User: The target is the cell wall-active antibiotics response protein LiaF from Enterococcus cecorum, and the binder is an antibody Fv. Residues are counted in order along each chain.

Target: MAKKNIIMVQTKEPSEEKEFISKKSYIGTQMIGNEVFEFDDINLTIFVGDSIIDLGNTILPKGKNVIVLRKGFGRTRILVPHGIQIDILHEAFRGEFHFQQYHYSLNAEEVKIHDMKYAESERKIKIISNVIMGDLEVIRV

Starting Fv, the first template: VH: EVQLVESGGGLVQPGGSLRLSCAASGFTISNYYMHWVRQAPGKGLEWVAYIRPSGGSTYYADSVKGRFTISADTSKNTAYLQMNSLRAEDTAVYYCARLPFFDFNSDQPYWGQGTLVTVSS VL: DIQMTQSPSSLSASVGDRVTITCRASQSIYYFLAWYQQKPGKAPKLLIYSASNLQSGVPSRFSGSRSGTDFTLTISSLQPEDFATYYCQQYGSLRPTFGQGTKVEIK

This is the structural model for those sequences.
Amino acid sequence: MAKKNIIMVQTKEPSEEKEFISKKSYIGTQMIGNEVFEFDDINLTIFVGDSIIDLGNTILPKGKNVIVLRKGFGRTRILVPHGIQIDILHEAFRGEFHFQQYHYSLNAEEVKIHDMKYAESERKIKIISNVIMGDLEVIRV
Amino acid sequence: EVQLVESGGGLVQPGGSLRLSCAASGFTISNYYMHWVRQAPGKGLEWVAYIRPSGGSTYYADSVKGRFTISADTSKNTAYLQMNSLRAEDTAVYYCARLPFFDFNSDQPYWGQGTLVTVSS
Amino acid sequence: DIQMTQSPSSLSASVGDRVTITCRASQSIYYFLAWYQQKPGKAPKLLIYSASNLQSGVPSRFSGSRSGTDFTLTISSLQPEDFATYYCQQYGSLRPTFGQGTKVEIK
């Protein structure tokens, strides 16, 4: 597949006011973390397209970290460093969900995954995803 | 016991400035999303700003962006709202609050009692 | 931003009446919705969190429910202390928003 419409989500600029990482609605592949970046909460609202979020190219600050994803159509892959506690809430009208041993084919259903040590962990991430049609894959790396 | 105490409200002319303070006790503010919410007389609640506990990023409602600045001093366990270029429509009771946010820690929300800001000539 | 459309803006009711207040979110917020009660001169008080969970110390006549992006607060038998203004608040996005409020008055 041609990648003519790859849209790199802009991370913070040093001289700007701090903002969460945000991208709204277009066609194309969205990539966060193709290079080293400074983490902030991520908010993606995508009509059509695939998304890759590589948290291996950042250091999650201590405390609460959030990814919010709302997508019409497309696949999403989120790479989470080993040692980070993960909480996932994912809803899809149609699509596959993959995380470790959890593999679900969703039909207007939601999935909740919660690492055992999430509440007490210093470094943790909550992933909140709503997709009409498409897959979500969360990979511990 | 958790408490949030706002101060710094008062009467100010349009174009003026005020700094609000929110002194927190019973918890450490750097572990929570701290918010300011305002309520104009006889009107509903309007979210104004929050500061992110991890990394200290700040977020604002469009109605105040560029004019208001939220900050925190963790050594004093106090949040601040610097309000510049005040307008009559900024007249409100300003609440400091710890609001529910994505079920992090299932934490109880807490609200201060509010401080009144009146912008009038 | 996610808009919360709350209705009605006001209602009159008698003690013992069943009261229903609704909020509709413009986008999915999952179950991340809180209901507050506010009396004049006071800060809001949490009644319901996560759409349907009753806060400790809140009477069981209060309940909340969700159907998709539609949320309902129900008071099964209105009491004299329930005359107040009620607000919903979404926390399923990075920028929280409130409904416009519902004033519940004595008929």

Every structure here, and every statement about binding, comes from a computer model and not from a laboratory measurement.

The first mutant is H:S57K/L:Y30N. H:Ser57 is in CDR-H2 and L:Tyr30 in CDR-L1. How does it fare?

Reply: It ranks far lower than the template. In the template, H:Ser57 touches target Lys18 and hydrogen-bonds to target Asp40. L:Tyr30 lies against target Leu89, Glu91, Ile128, Ser129 and Asn130, and its side chain also hydrogen-bonds to the backbone of the last two. The model cannot place the mutant reliably, so its new contacts can't be read. Asparagine lacks the aromatic ring that covers this patch, which may contribute, but the two mutations are not separated. The template stays as it is.

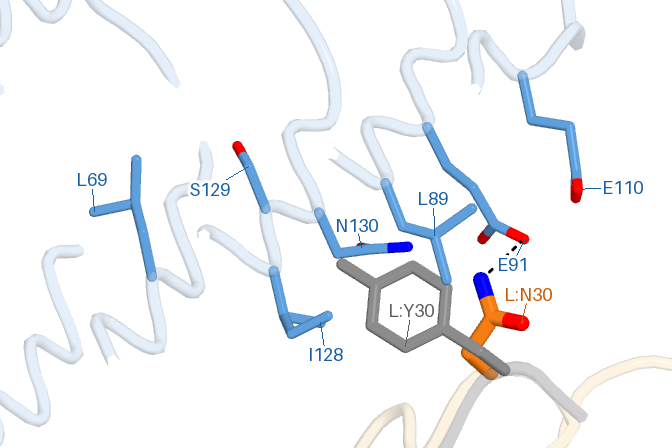
L:Y30N, with the old side chain in gray, the new one in orange and target residues, including Leu89, Glu91, Ile128 and Asn130, in blue. The close-ups each come from a single predicted structure, whose polar contacts are dashed; the text counts only contacts that most of the models share.

User: Next is L:G92Q, a single mutation in CDR-L3. What does a side chain do there?

Reply: It is expected to hurt badly. L:Gly92 has no side chain, and its contribution is a hydrogen bond from its own backbone to target Arg70. With glutamine, the model finds no dependable position for the Fv on the target. A plausible reason is bulk: glutamine needs room at a spot where glycine needs almost none. The mutation is dropped.

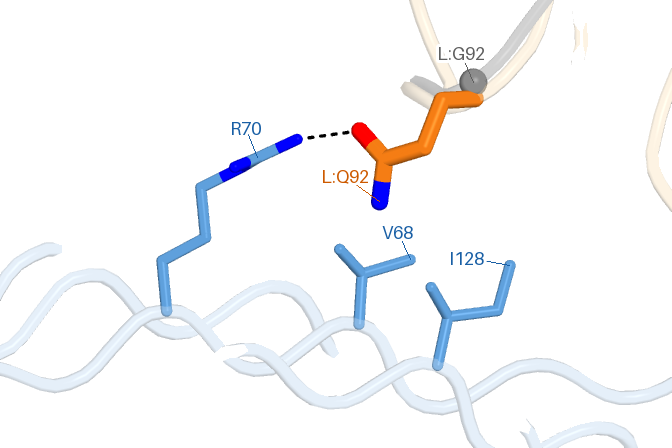
L:G92Q beside target Val68, Arg70 and Ile128.

User: Now H:Y59H/L:Y30F/L:S93D, which changes CDR-H2, CDR-L1 and CDR-L3 together. Where does that land?

Reply: This mutant scores above the template, and all three mutations are carried forward. H:Tyr59 touches target Glu19 and Phe20 and hydrogen-bonds to Asp40 and the backbone of Phe20; H:His59 keeps only the contact with Phe20. L:Phe30 still covers Leu89, Glu91 and Ile128 but gives up the tyrosine's hydrogen bonds to Ser129 and Asn130. L:Ser93 is only marginally in reach of target Arg70, whereas L:Asp93 forms a salt bridge with it. A second salt bridge appears between L:Arg66 and target Glu110. The added charge pairing may outweigh the lost hydrogen bonds, though the predicted gain belongs to the trio and can't be assigned to one member.

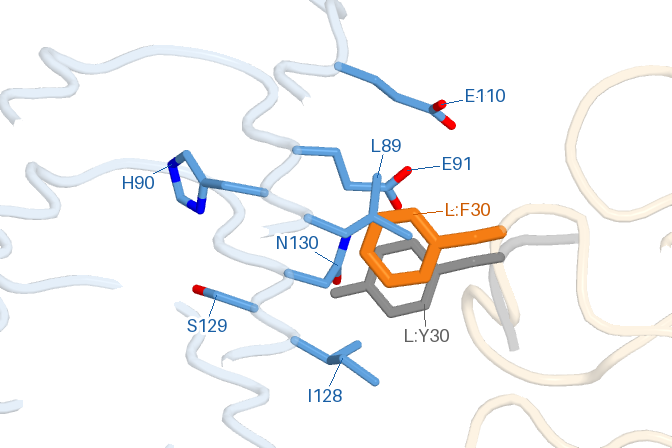
L:Y30F against target Leu89, Glu91, Ile128, Ser129 and Asn130.

User: On that new template, take H:D107N in CDR-H3. Asparagine is close to aspartate in size. Does the swap matter?

Reply: It matters a great deal: the mutant ranks far below the template. H:Asp107 makes a salt bridge with target Lys64. Asparagine nearly matches its size but is neutral, so it can't keep that ionic pairing, and the model no longer settles on a trustworthy complex. Loss of the negative charge is the likely reason. H:Asp107 stays.

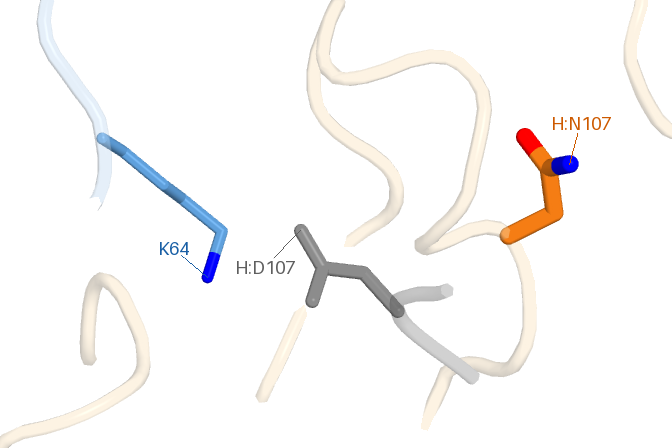
H:D107N, laid onto the template's pose, near target Lys64.

User: And H:D107Q, with a longer side chain at the same position?

Reply: Another large predicted loss. Glutamine reaches further than asparagine but is just as neutral, and again no reliable placement emerges. Taken together, the two mutants suggest that what H:Asp107 offers Lys64 is its charge, which neither amide replaces. The template is unchanged.

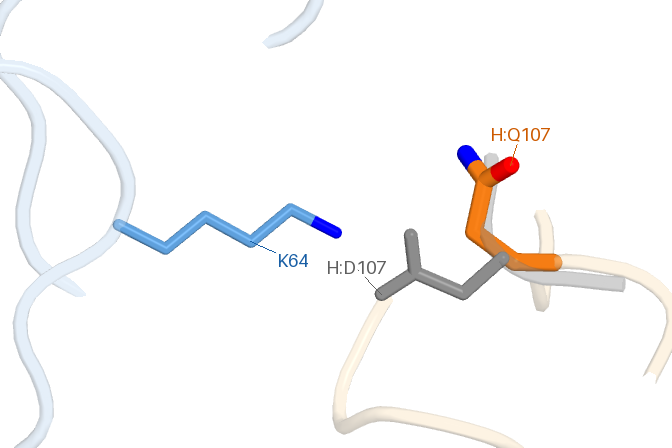
H:D107Q near target Lys64.

User: H:R52G/H:S57R removes an arginine from one CDR-H2 position and puts one at another. Is that an even trade?

Reply: Not by the prediction, which puts the mutant below the template, though not drastically. H:Arg52 forms salt bridges with target Asp40 and Asp41, touches Phe39, and hydrogen-bonds to Asn65 and the backbone of Lys64. H:Gly52 contacts nothing steadily. H:Arg57 takes over much of this work, including a salt bridge with Asp41, but not the one with Asp40. The Fv also shifts, and H:Tyr33 loses its contact with Lys64 and H:Ser54 its contact with Pro61. The relocated arginine seems to be only a partial substitute. Neither mutation is kept.

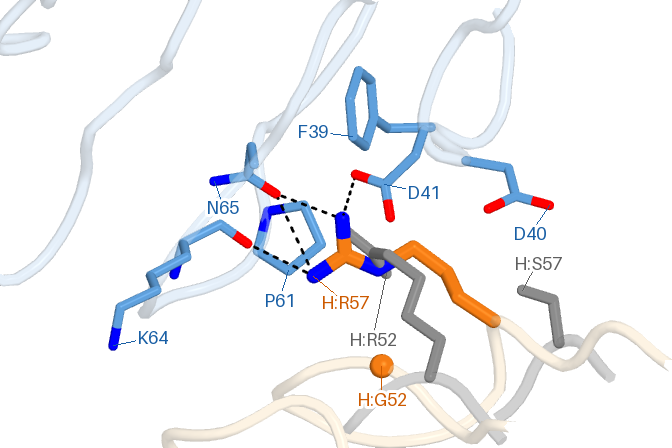
H:R52G/H:S57R around target Phe39, Asp40, Asp41, Lys64 and Asn65.

User: H:F101T/H:D103Q/L:S28R changes two CDR-H3 residues and one in CDR-L1. What is the result?

Reply: It ranks far lower. In the template, H:Phe101 rests on target Lys64 and Val66. H:Asp103 makes a salt bridge with Lys126, despite lying near the like-charged Asp87. L:Ser28 touches Asn130 and hydrogen-bonds to Glu91, and its backbone does the same with Arg70. None of the replacements can be placed with confidence. Threonine has no aromatic ring and glutamine no charge, so either could cost binding, but the trio hides which mutation does the damage. All three are discarded.

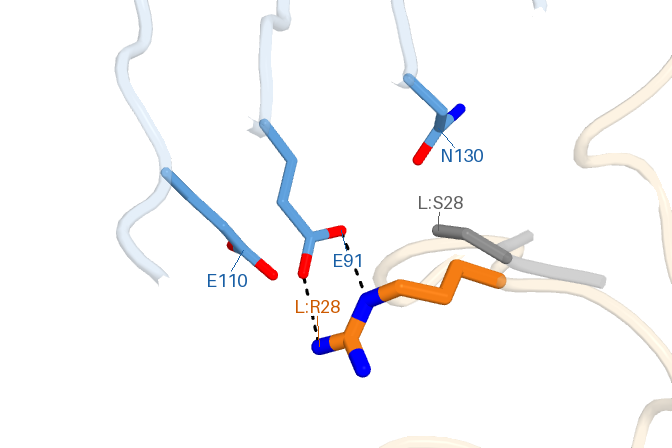
L:S28R near target Glu91, Glu110 and Asn130.

User: H:F102N is a single mutation in the middle of CDR-H3. How does asparagine do there?

Reply: Very poorly: a large predicted loss. H:Phe102 sits against target Val66, Val68, Ile128 and Lys126, a mostly greasy surface. Asparagine is smaller and polar, so it probably can't supply the same hydrophobic contact, and the model loses a dependable binding pose. H:Phe102 remains in the template.

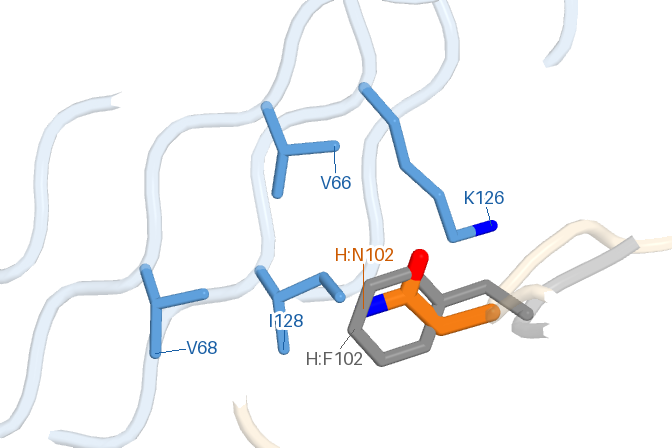
H:F102N facing target Val66, Val68, Lys126 and Ile128.

User: L:Q27L turns a polar CDR-L1 residue into a greasy one. What happens?

Reply: The mutant ranks higher, and L:Leu27 joins the template. L:Gln27 has only a faint contact with target Arg70, while L:Leu27 lies firmly against it. Leucine can pair with the carbon-rich stretch of an arginine side chain, which may explain part of the gain. The whole pose shifts too, so that one contact need not be the full story.

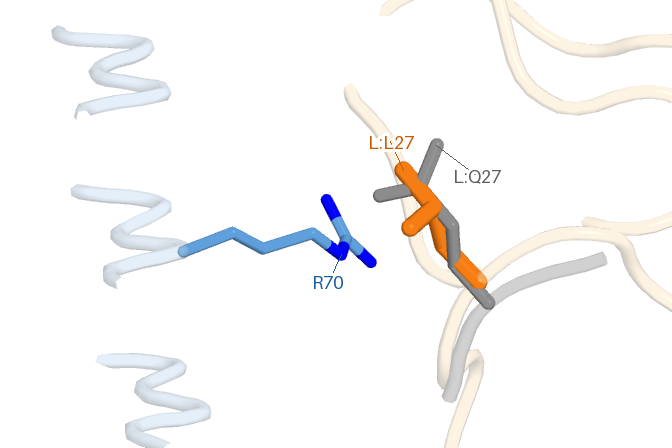
L:Q27L beside target Arg70.

User: With L:Leu27 in place, consider L:F30V/L:Y31Q/L:G92V, all in the light-chain loops.

Reply: It scores far below the template. L:Phe30 covers target Leu89, Glu91, Ile128 and Ser129, L:Tyr31 just grazes Leu89 and Lys112, and the backbone of L:Gly92 hydrogen-bonds to Arg70. The mutant has no reliable pose. Valine is smaller than phenylalanine and has no ring, so weaker cover at position 30 is one possible cause, but the three mutations can't be told apart. The template stands.

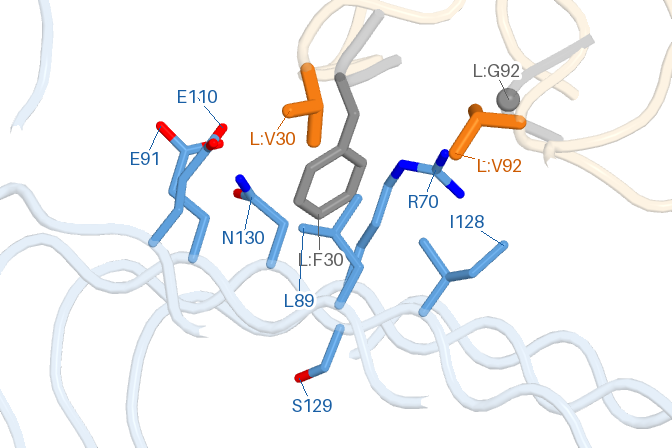
L:F30V and L:G92V near target Arg70, Leu89, Glu91 and Ile128.

User: H:Y32W/H:D103Y places two large aromatics in CDR-H1 and CDR-H3. Is that expected to help?

Reply: It is expected to hurt, and severely. H:Tyr32 has little contact with target Lys64. H:Asp103 is busier, with salt bridges to Lys112 and Lys126 and the like-charged Asp87 close by. Tyrosine carries no negative charge to hold those two lysines, which is a likely factor, although H:Y32W is not tested apart from it. The model offers no confident arrangement of the mutant, and neither mutation is kept.

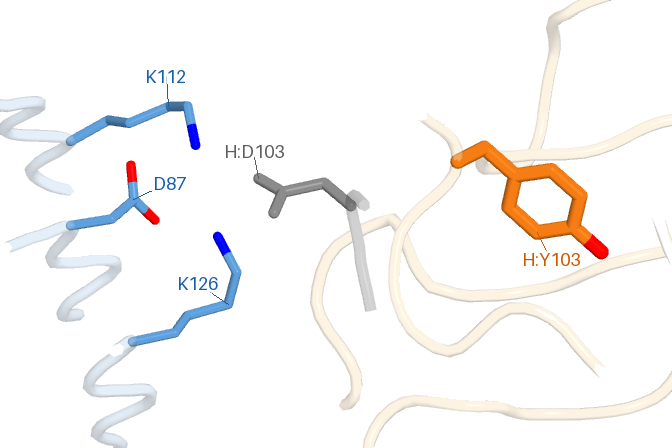
H:D103Y, laid onto the template's pose, near target Asp87, Lys112 and Lys126.

User: H:P53S/H:N105D changes two residues that have no steady contact with the target. Can that move the ranking?

Reply: Yes, the mutant ranks higher, and both mutations enter the template. The contacts don't show why. H:Ser53 comes just within reach of target Lys64, H:Asp105 still contacts nothing, and H:Ser54 even loses its contact with Pro61. The gain is predicted for the pair, with no clear cause.

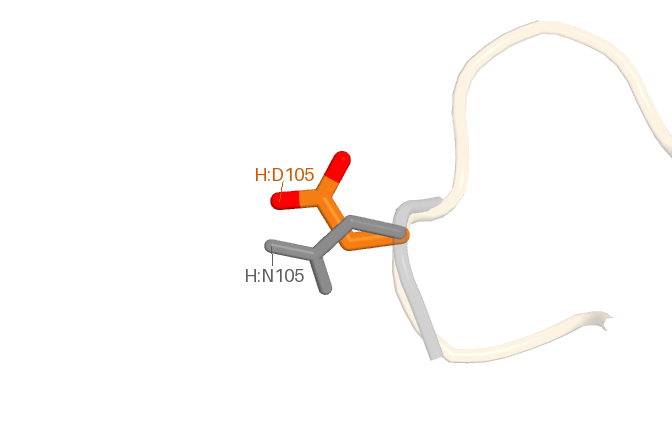
H:N105D, with no target residue close enough to be drawn.

User: Then H:S53L, at one of the positions just changed?

Reply: It makes essentially no difference; the mutant ranks level with the template. H:Ser53 has only a slight contact with target Lys64, and H:Leu53 has no steady one. With so little at stake, a neutral result is unsurprising. Serine is retained.

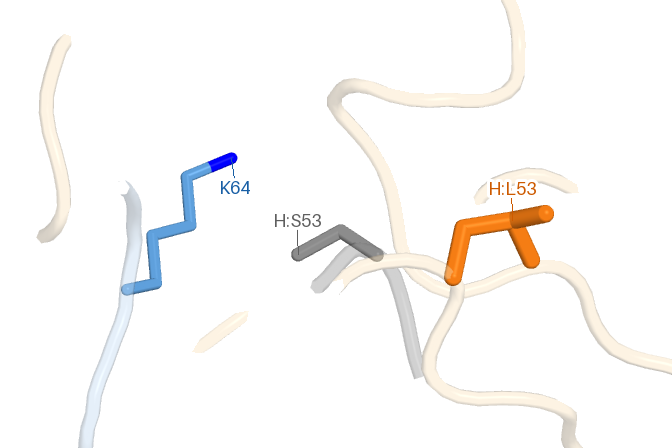
H:S53L near target Lys64.

User: H:T58D/H:F104Q pairs a CDR-H2 mutation with one in CDR-H3. How does it compare?

Reply: It ranks far lower. H:Thr58 has no steady target contact, and neither does H:Asp58. H:Phe104, in contrast, lies against target Lys64, Val66, Tyr118 and Lys126, and H:Gln104 loses all of that. The salt bridges from H:Asp103 to Lys112 and Lys126 vanish as well. Losing the aromatic surface at position 104 is the likelier cause, but H:T58D can't be cleared without its own test. Both mutations are dropped.

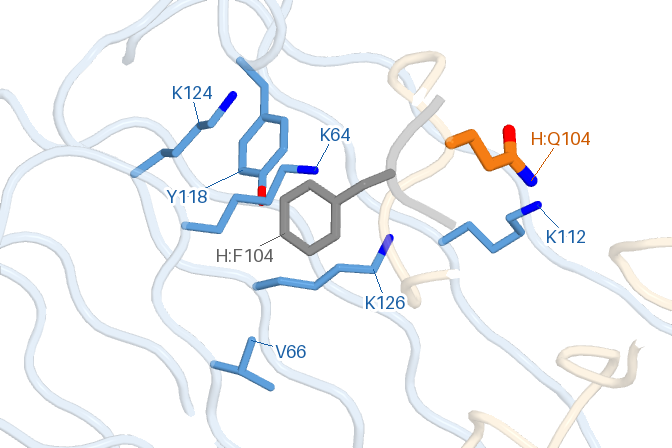
H:F104Q near target Lys64, Val66, Tyr118 and Lys126.

User: H:R52S tests the CDR-H2 arginine by itself. What does serine manage?

Reply: Less than arginine: the mutant scores below the template, a plain loss but not a collapse. H:Ser52 has no steady contact, so the salt bridges with target Asp40 and Asp41 go, along with the hydrogen bonds to Asn65 and the backbone of Lys64. Serine is short and uncharged, which fits the loss. Elsewhere L:Phe30 exchanges its contact with Ser129 for one with Glu110. H:Arg52 stays.

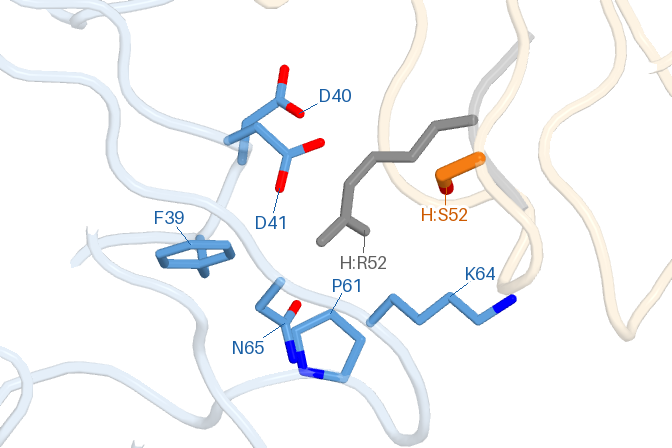
H:R52S near target Phe39, Asp40, Asp41, Lys64 and Asn65.

User: Last, H:Y32E/H:F104P. What does this CDR-H1 and CDR-H3 pair do?

Reply: It ranks lower than the template. H:Glu32 gains a salt bridge with target Lys64, and H:Pro104 touches Asp87, His114, Tyr118 and Lys126. But H:Phe104's contacts with Lys64 and Val66 are gone, H:Asp103 loses its salt bridges to Lys112 and Lys126, and L:Phe32 loses Ile128. The new salt bridge apparently doesn't repay those losses, though the two mutations are not separated. The template is kept.

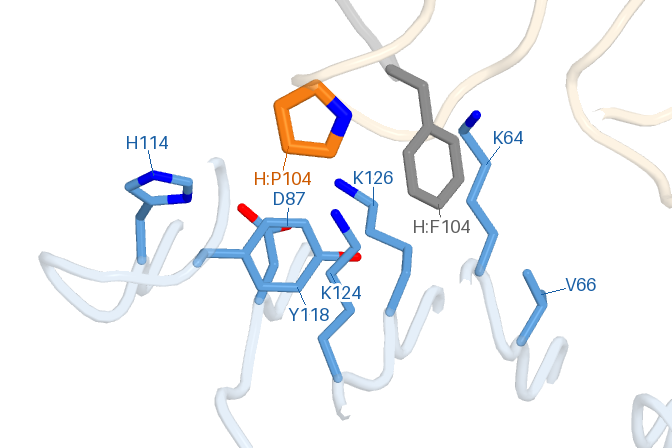
H:F104P near target Lys64, Val66, Asp87, His114, Tyr118 and Lys126.

User: Which design is best overall, then?

Reply: The H:P53S/H:N105D mutant, which also carries H:Y59H, L:Y30F, L:S93D and L:Q27L. It is predicted to rank far above the starting Fv, and the model is confident of its interface.

Best design: VH: EVQLVESGGGLVQPGGSLRLSCAASGFTISNYYMHWVRQAPGKGLEWVAYIRSSGGSTHYADSVKGRFTISADTSKNTAYLQMNSLRAEDTAVYYCARLPFFDFDSDQPYWGQGTLVTVSS VL: DIQMTQSPSSLSASVGDRVTITCRASLSIFYFLAWYQQKPGKAPKLLIYSASNLQSGVPSRFSGSRSGTDFTLTISSLQPEDFATYYCQQYGDLRPTFGQGTKVEIK

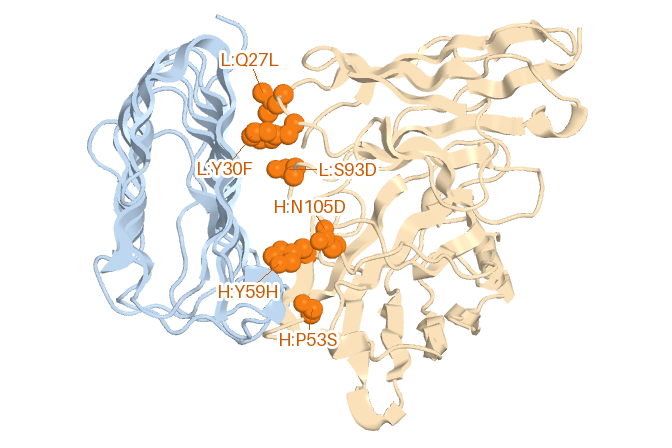
The whole complex, target in pale blue and binder in pale orange, with side chains that differ from the start as orange spheres.

User: What does this target want from a binder?

Reply: The predictions favor an aromatic core flanked by well-placed charges. In CDR-H3, keep H:Phe102 against Val66, Val68 and Ile128; asparagine alone is very costly there. H:Phe104 also looks valuable, since glutamine and proline both appear in lower-ranking mutants, each with a partner mutation. H:Phe101 probably belongs with them, on thinner evidence.

For charge, H:Asp107 should stay negative opposite Lys64, as both neutral amides fail badly. H:Asp103 likely needs its charge for Lys112 and Lys126. H:Arg52 suits Asp40 and Asp41: serine alone loses ground, and an arginine moved to position 57 doesn't make up for a glycine at 52.

On the light chain, the predictions favor a ring at position 30, leucine at 27 and aspartate at 93 facing Arg70, though the changes at 30 and 93 arrive together with H:Y59H. Position 92 is best left as glycine. Position 53 of the heavy chain tolerates serine or leucine equally. Above all, avoid neutralizing the charges that face the target's lysines, replacing core aromatics with small or polar residues, and adding bulk at L:Gly92.